The target was a thiamine-binding protein domain-containing protein from Methylothermaceae, possibly a single domain of it: MQIQVEFSIVPIGGDPHLARDIARCQQILLEHGLHVELHAMGTNIEGDWDTVMTAIRACHQALHQAGRPRLYGVLKIVSAGDGEKPFEDKVNRVQQFMVAGAD

The starting antibody Fv, numbered sequentially along each chain, was: VH: QVQLQQSGPRLVRPSQTLSLTCAISGDSISGGLDAWSWIRQSPSRGLEWLGRTLLIYEQSNKYAVSVESRITVNPDTSRNQFTLQLNSVTPEDTALYYCARGSQKLGSPFVFDYWGQGTLVTVSS VL: QSALTQPASVSGSPGQSITISCTGTSSDIGGGKPVHWYQQHPDKAPKVLLYETNKRPSGVSSRFSGSKSGNTASLTISGLQAEDQADYHCQSVDSDYLTVFGGGTKLTVL

Here is the predicted structure of the unmutated complex.
């Protein structure tokens, strides 16, 4: 089952500088062969349900092992049933309408 | 323009170490979202992925199970290159060796969009 | 010996459509792992033809299309041309996300 996900992970307590934690997670997601797009509020991921969830669990495990005792995560999920069309590139489609006179 | 230039010996004796170098121009081995791989090709086995290095957060290397006990892939960020070392070679390691970039620019770091020119390595007495 | 099974060869005449199969297992292609295709002409390195089953890089003709069902991915070449004569390789990843290739398919244009 293909899904699109907005993934965020925030350490609770400890050092508030999380860029290293996010970079570690980016590497883990890419090591699972996932397409990822980092943005200011999280990471957009597209892939197979089991692959995405396995990678997200690996992110939590890696941060705990690196000394983060508690993590707050948010996951927004879009899923489509079997035989449905591939997910539309919403950013590209919106940008097409932002060009004056675009069809 | 991204180019991968390979160098290294074309003849290696059995039990020795095969060493190849891949120099990168038009891109950086570090700071991107790309993986850097070694792949070989032979008539009997076709394309065979050997291993990769990732330098996103930290160096993370993965190797094919078939060679994992004998292989090392080493990035060199100061020279913008990466190397293959394959220990204890046998005639079955005779193949055309490629380096390749696995690029997220095509949606996944496992899609090989740029390849080196290839190095035919013969393992023979 | 390759993890993915491709026919060793296929052939077709100019203008025909042909399909090359790539069969894996429930741990790779059947497990939702991505499938990529490469075209390789003699004495040249492989070139990306399709990625993620059916996506075409810039510059790849719409005559090349891809699909996936169950454990099998398919590359279809419509309107076969002489320059399509090449080797075709499929790629996926295994359950440990290590890259695997098919054995390759030699396409002959008659």
């Amino acid at each position: 089952m293909q899904i699109q996900v907005e993934f965020s992970i925030v350490p609770i307590g400890g050092d508030p500088h999380l860029a290293r934690d996010i970079a570690r997670c980016q590497q883990i997601l890419l090591e699972h062969g996932l397409h990822v797009e980092l943005h200011a509020m999280g990471t957009n991921i597209e892939g197979d349900w089991d692959t995405v969830m396995t990678a997200i669990r690996a992110c939590h495990q890696a941060l705990h092992q690196a000394g983060r005792p508690r993590l707050y995560g948010v996951l927004k999920i879009v899923s489509a049933g079997d035989g449905e069309k591939p997910f539309e590139d919403k950013v590209n489609r919106v940008q097409q309408f932002m060009v004056a006179g675009a069809d | 323009q991204v180019q991968l230039q390979q160098s290294g010996p074309r003849l290696v004796r059995p039990s020795q170490t095969l060493s190849l170098t891949c120099a990168i121009s038009g891109d950086s081995i570090s700071g991107g979202l790309d993986a850097w791989s070694w792949i070989r090709q032979s008539p009997s086995r076709g394309l065979e992925w050997l291993g990769r290095t990732l330098l996103i957060y930290e160096q993370s290397n993965k190797y094919a199970v078939s060679v994992e006990s004998r292989i090392t892939v080493n990035p060199d960020t100061s020279r913008n290159q990466f190397t293959l070392q394959l220990n204890s070679v046998t005639p079955e390691d005779t193949a055309l060796y490629y380096c390749a970039r696995g690029s997220q620019k095509l949606g996944s770091p496992f899609v090989f969009d740029y390849w080196g020119q290839g190095t035919l390595v013969t393992v023979s007495s | 010996q390759s993890a993915l099974t491709q026919p060793a060869s296929v052939s077709g005449s100019p203008g025909q459509s042909i399909t090359i199969s790539c069969t894996g297992t429930s741990s790779d292609i059947g497990g939702g792992k991505p499938v990529h295709w490469y075209q390789q002409h003699p004495d040249k390195a492989p070139k990306v033809l399709l990625y993620e089953t059916n996506k075409r890089p810039s510059g790849v003709s719409s005559r090349f299309s891809g699909s996936k069902s169950g454990n099998t991915a398919s590359l279809t070449i419509s309107g076969l041309q002489a320059e399509d004569q090449a080797d075709y390789h499929c790629q996926s990843v295994d359950s440990d996300y290590l890259t695997v290739f098919g054995g390759g398919t030699k396409l002959t244009v008659l």

All structures and binding effects here came from computation, not measurement.

## Candidate 1

The edits were heavy-chain Ile56Gln + Gln104Asp. Ile56, in CDR-H2, lay against target Gln27 and Leu30, its backbone hydrogen-bonded to Gln27. Gln104, in CDR-H3, hydrogen-bonded to the backbone of target Val36. For this variant, predicted affinity fell sharply relative to the start. No reliable pose emerged, and the two effects could not be separated.

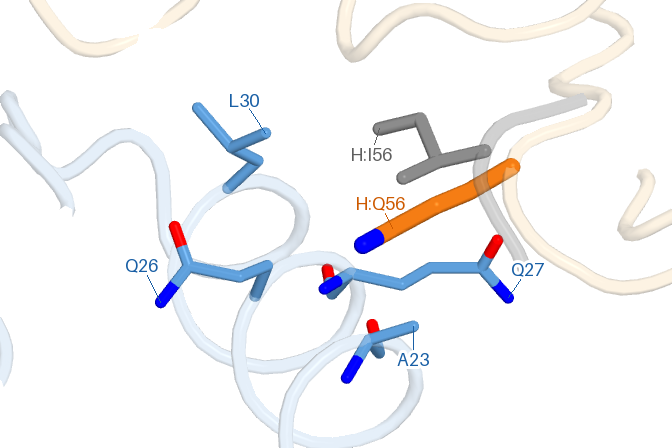
Heavy-chain Ile56Gln overlaid on the earlier pose near target Gln27 and Leu30, with the old side chain gray, the new one orange and target residues blue. Here and below, any dashes link polar atoms that lie close in one sampled model; only those that persist from model to model count as bonds in the text.

## Candidate 2

Heavy-chain Pro109Phe + light-chain Gly32Tyr replaced a CDR-H3 proline resting on target Leu30 and a CDR-L1 glycine grazing target Asp48. Honestly, the modelled mutant looked like a big step backward. It could not be placed with confidence. Either ring may have crowded the interface or reshaped its loop.

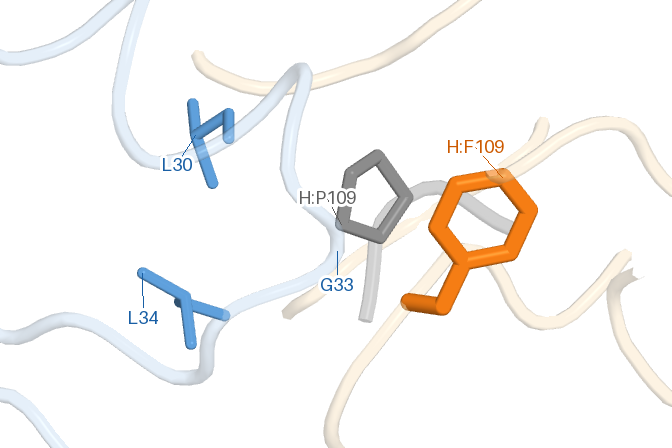
Heavy-chain Pro109Phe beside target Leu30, Gly33 and Leu34.

## Candidate 3

Heavy-chain Gln59Gly removed a CDR-H2 side chain that had no consistent contact with the target. Once it was in the sequence, expected affinity was much lower. The pose was uncertain, and the contacts did not explain the loss.

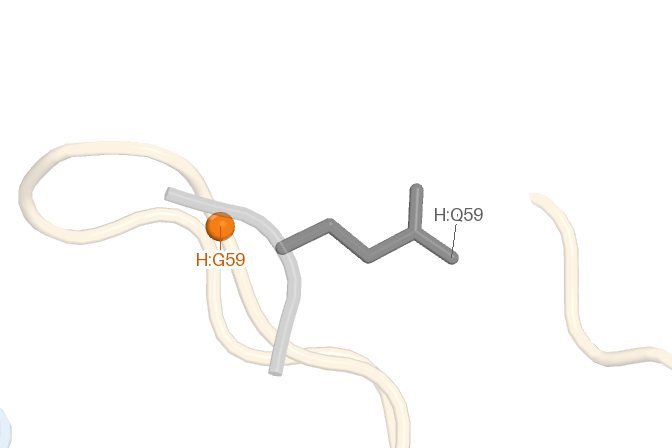
Heavy-chain Gln59Gly, with no target residue close enough to draw.

## Candidate 4

Heavy-chain Ile56Gln came alone, replacing the isoleucine against target Gln27 and Leu30. For predicted binding, it was strongly detrimental. There was again no dependable pose, possibly because a polar amide suited this greasy patch poorly. This edit was enough to explain candidate 1, leaving the effect of Gln104Asp unknown.

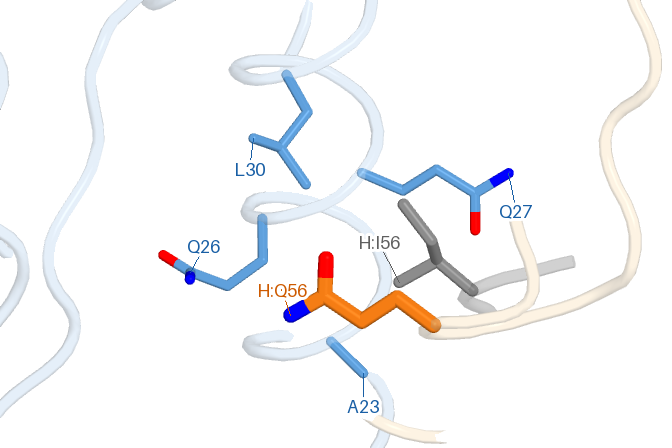
Heavy-chain Ile56Gln among target Ala23, Gln26, Gln27 and Leu30.

## Candidate 5

Heavy-chain Leu54Arg changed a CDR-H2 leucine that leaned on target Glu31. Computed affinity fell steeply relative to the start, and no trustworthy pose was found. Arginine can pair with glutamate, but it may have been too long for this space.

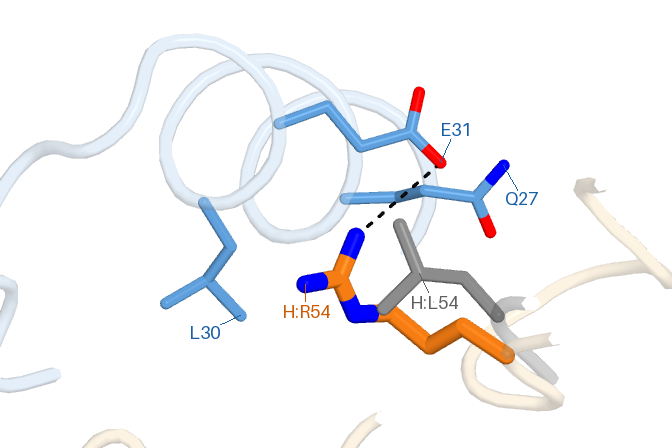
Heavy-chain Leu54Arg near target Gln27, Leu30 and Glu31.

## Candidate 6

Heavy-chain Ile56Ser put a small hydroxyl side chain where isoleucine had covered target Gln27 and Leu30. In the prediction, this looked like a step backward. Serine hydrogen-bonded to target Gln27, and heavy-chain Leu54 now lay against that residue, but the isoleucine's packing was gone. Although serine cost less than glutamine, both results suggested that position 56 needed nonpolar bulk.

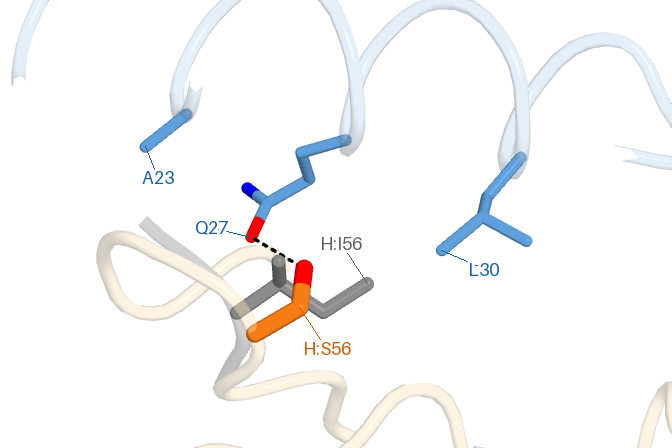
Heavy-chain Ile56Ser facing target Ala23, Gln27 and Leu30.

## Candidate 7

Heavy-chain Ala35Phe + light-chain Gly32Lys changed a CDR-H1 alanine with no lasting target contact and the glycine grazing target Asp48. With both in place, predicted affinity was higher, and this became the best design so far.

Phe35 reached target Leu30 and Glu31, while Lys32 lay along target Asp48 and formed a salt bridge with Asp50. Heavy-chain Gln104 gained contact with target His35, though heavy-chain Ile56 and Tyr57 each lost an interaction with target Gln27. Either the added nonpolar cover or the charge pair could have helped.

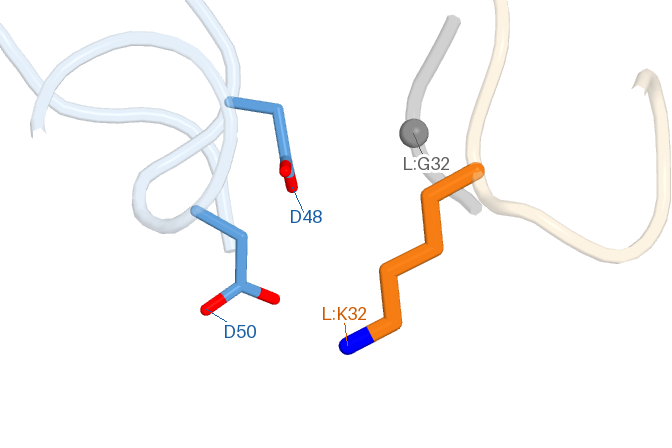
Light-chain Gly32Lys beside target Asp48 and Asp50.

## Candidate 8

On that background came heavy-chain Leu33Tyr + Gln59Gly. Leu33, in CDR-H1, touched target Leu30, while Gln59 had no steady partner. For modelled binding, the pair was beneficial, and both edits were carried forward.

Tyr33 spanned target Leu30 and Val36 and hydrogen-bonded to Gln26, while Gly59 only brushed target Gln27. A ring with a polar tip plausibly suited this mixed surface. Gln59Gly alone had hurt the starting design, but the background had since changed and Leu33Tyr was never isolated, so the credit stayed with the pair.

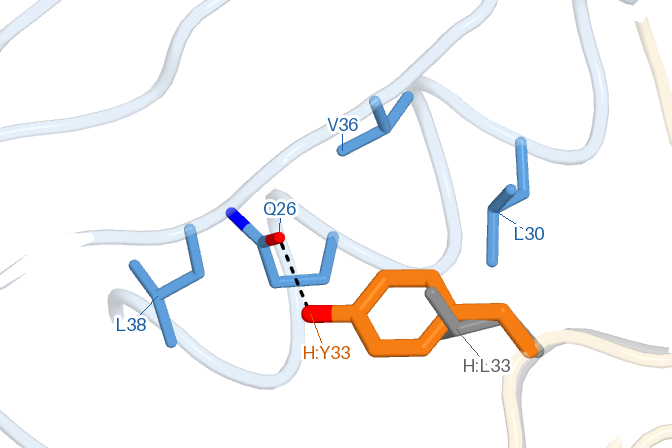
Heavy-chain Leu33Tyr among target Gln26, Leu30, Val36 and Leu38.

## Candidate 9

Heavy-chain Tyr33Lys + Ser60Asp replaced the tyrosine contacting target Gln26, Leu30 and Val36, and a CDR-H2 serine that touched target Gln27 and hydrogen-bonded to Glu31. Predicted affinity fell far below that of the best design so far.

Lys33 formed a salt bridge with target Glu37 but gave up the tyrosine's contacts. Asp60 stayed against target Gln27 and lost the hydrogen bond. Uncovering the hydrophobic patch and putting an acid near target Glu31 were both plausible costs.

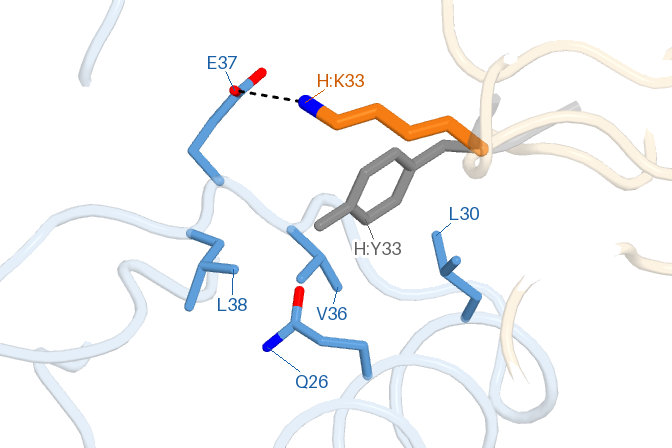
Heavy-chain Tyr33Lys near target Gln26, Leu30, Val36 and Glu37.

## Candidate 10

The edits were heavy-chain Tyr57Arg + Gln104Tyr. Tyr57, in CDR-H2, lay along the target helix at Arg20, Ala23, Arg24 and Gln27, hydrogen-bonding to Arg24. Gln104 touched target Leu30, His35 and Val36 and bonded to the Val36 backbone. Frankly, the computed result looked like a major setback. No convincing pose remained. The target's arginines may have repelled Arg57, or Tyr104 may have fitted poorly against the strand.

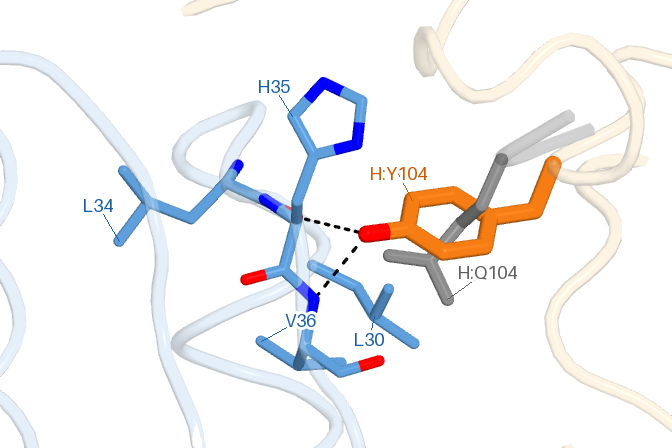
Heavy-chain Gln104Tyr beside target Leu30, Leu34, His35 and Val36.

## Candidate 11

Heavy-chain Leu54Val shortened a leucine that by then only skimmed target Gln27 and Glu31. Once valine was in, expected affinity was lower. It made marginal contact with target Leu30 and Glu31, and nearby binder residues even gained interactions, so the contacts offered no clear reason. Together with the arginine result, this hinted that leucine's size and shape mattered.

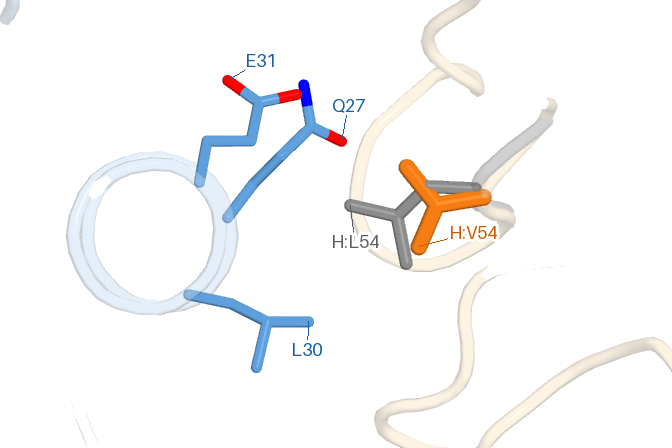
Heavy-chain Leu54Val near target Gln27, Leu30 and Glu31.

## Candidate 12

Heavy-chain Gln104Val + Gly107His altered two CDR-H3 residues along the target strand. Gln104 bonded to the backbone of target Val36, and the Gly107 backbone bonded to target His35. For predicted binding, the combination was severely detrimental, leaving no reliable pose. Valine's side chain could not hydrogen-bond, and histidine may have strained a turn that needed glycine.

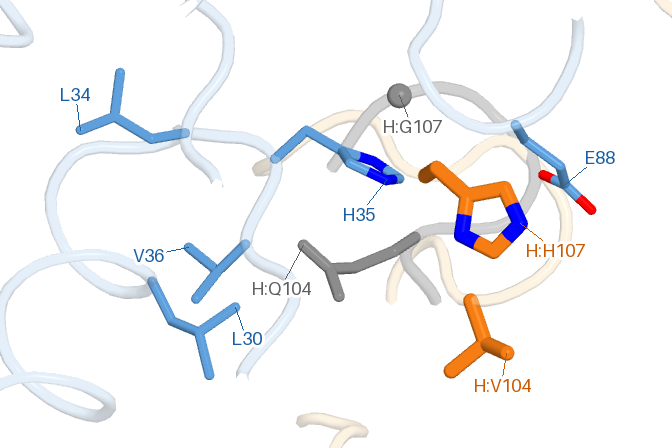
Heavy-chain Gln104Val + Gly107His overlaid on the earlier pose near target Leu30, His35 and Val36.

## Candidate 13

Heavy-chain Phe110Trp + light-chain Tyr97Phe changed a CDR-H3 ring on target Glu31 and Gly33 and a CDR-L3 ring on target His32. Modelled affinity fell relative to the best design so far.

Trp110 kept only target Gly33, while Phe97 touched target His32 and Thr51. Heavy-chain Gly107 lost its bond to target His35. The larger indole may have shifted CDR-H3, though the missing hydroxyl could also have mattered.

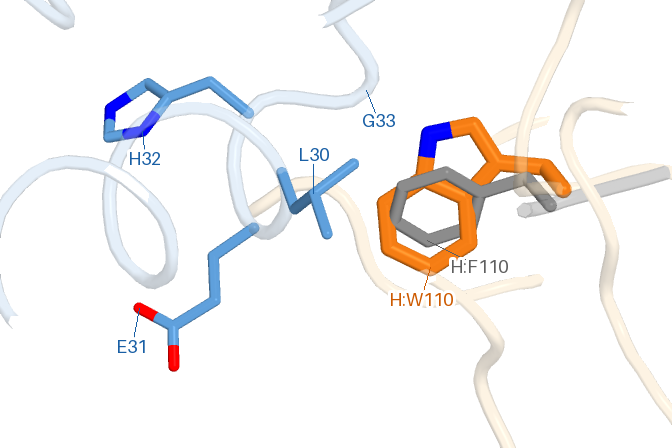
Heavy-chain Phe110Trp beside target Glu31, His32 and Gly33.

## Candidate 14

Light-chain Lys32Gly restored the original glycine, removing the lysine paired with target Asp50. Honestly, the modelled mutant looked like an improvement, and it became the best design so far.

Gly32 merely grazed target Asp48, while heavy-chain Pro109 gained contact with target Leu34. The salt bridge may not have repaid the cost of desolvating and ordering a lysine. This pointed to heavy-chain Ala35Phe as the useful edit in candidate 7, although the backgrounds differed.

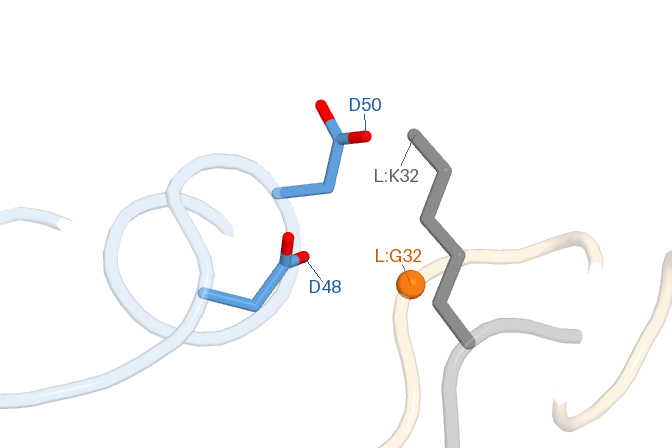
Light-chain Lys32Gly beside target Asp48 and Asp50.

## Candidate 15

Heavy-chain Glu58Leu + light-chain Tyr97Phe replaced a CDR-H2 glutamate brushing target Gln27 and the tyrosine on target His32 and Thr51. With both in the sequence, computed affinity was far lower.

The new residues kept those contacts, so nothing local explained the drop. Farther away, heavy-chain Gln104 and Pro109 lost their packing against target Val36 and Leu34 respectively, perhaps reflecting a looser CDR-H3.

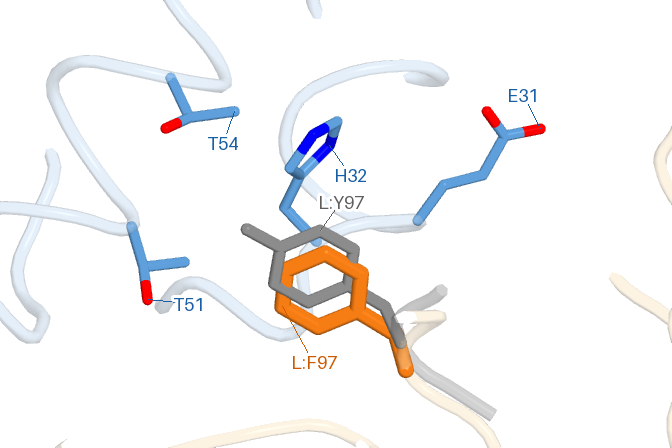
Light-chain Tyr97Phe near target Glu31, His32, Thr51 and Thr54.

## Candidate 16

Light-chain Gly31Asn added a side chain where CDR-L1 only just reached target Asp48 and Asp50. For predicted binding, it was essentially neutral, and it was not kept. Asparagine made the same faint contacts, suggesting that this rim position had room but contributed little.

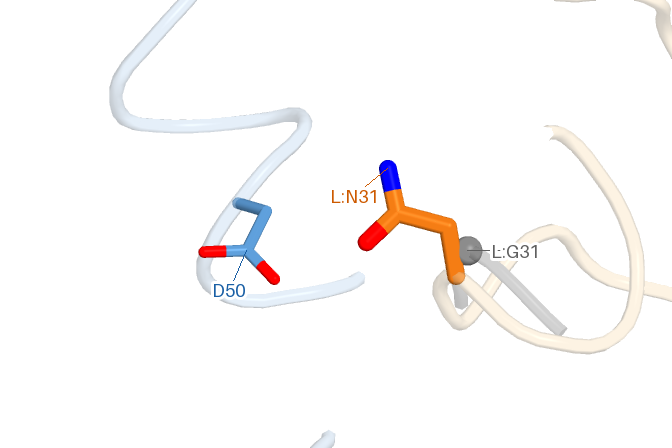
Light-chain Gly31Asn near target Asp50.

## Candidate 17

Heavy-chain Tyr33Phe + Phe35Gln changed both CDR-H1 rings on target Leu30. Tyr33 also touched target Val36 and hydrogen-bonded to Gln26. For this variant, expected affinity dropped steeply against the best design so far. The pose was unresolved, and losing the hydroxyl at 33, the ring at 35 or both could have been responsible.

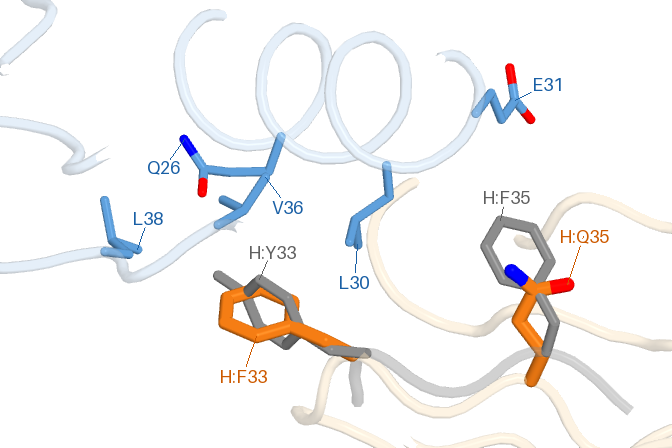
Heavy-chain Tyr33Phe + Phe35Gln around target Gln26, Leu30, Glu31 and Val36.

## Candidate 18

Heavy-chain Pro109Ile + light-chain Tyr97Phe replaced the proline nestled against target Leu30, Gly33 and Leu34 and the tyrosine on target His32 and Thr51. In the prediction, this mutant looked like a step backward.

Phe97 kept the tyrosine's contacts, but Ile109 retained only target Leu30. Heavy-chain Phe35 and Leu54 came off that leucine, and heavy-chain Tyr33 came off target Val36. Gains elsewhere, including a salt bridge from heavy-chain Arg52 to target Glu31, apparently did not compensate. Proline's rigidity may have organized this packing, but the light-chain edit could not be ruled out.

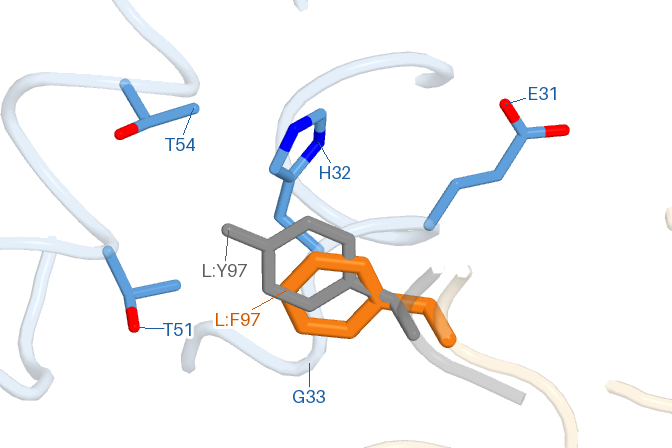
Light-chain Tyr97Phe among target His32, Gly33, Thr51 and Thr54.

## The resulting design

The overall best was candidate 14, which differed from the start by heavy-chain Leu33Tyr + Ala35Phe + Gln59Gly. It was predicted to bind far better than the start, with moderate confidence in the modelled interface.

Its sequence was: VH: QVQLQQSGPRLVRPSQTLSLTCAISGDSISGGYDFWSWIRQSPSRGLEWLGRTLLIYEGSNKYAVSVESRITVNPDTSRNQFTLQLNSVTPEDTALYYCARGSQKLGSPFVFDYWGQGTLVTVSS VL: QSALTQPASVSGSPGQSITISCTGTSSDIGGGKPVHWYQQHPDKAPKVLLYETNKRPSGVSSRFSGSKSGNTASLTISGLQAEDQADYHCQSVDSDYLTVFGGGTKLTVL

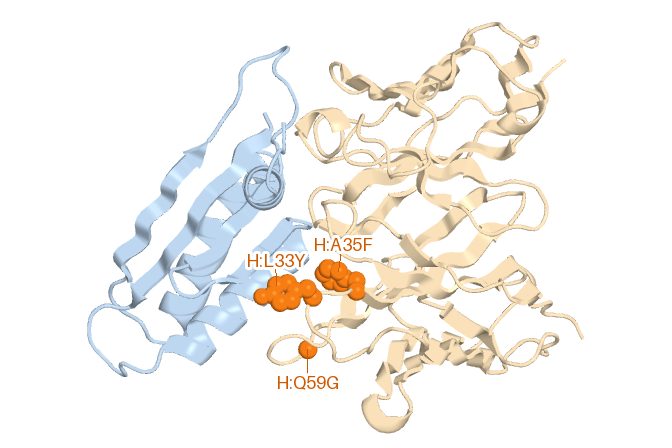
The whole final complex, with the target pale blue, the binder pale orange and side chains that differ from the start as orange spheres.

## What the predictions favored

The predictions favored close nonpolar cover around target Leu30. On the heavy chain, that meant tyrosine at 33, also reaching target Gln26 and Val36, phenylalanine at 35, leucine at 54, isoleucine at 56 and proline at 109. Single edits directly supported the choices at 54 and 56, while the others rested on paired edits.

Around that core, paired edits suggested keeping heavy-chain Tyr57 along the target helix, Phe110 against target Gly33, and the hydrogen bonds from heavy-chain Ser60, Gln104 and Gly107 to target Glu31, Val36 and His35 respectively. On the light chain, glycine was preferred to lysine at 32. Tyrosine looked safer at 97, since every candidate with phenylalanine there fared worse, though that edit never came alone.

The predictions argued against polar side chains at heavy-chain 56, extra bulk in CDR-H3 and trading packing for charge, since a new salt bridge was no guarantee of a gain. They also warned against assuming that an edit would transfer between backgrounds: heavy-chain Gly59 belonged to the best design, yet was strongly disfavored on its own.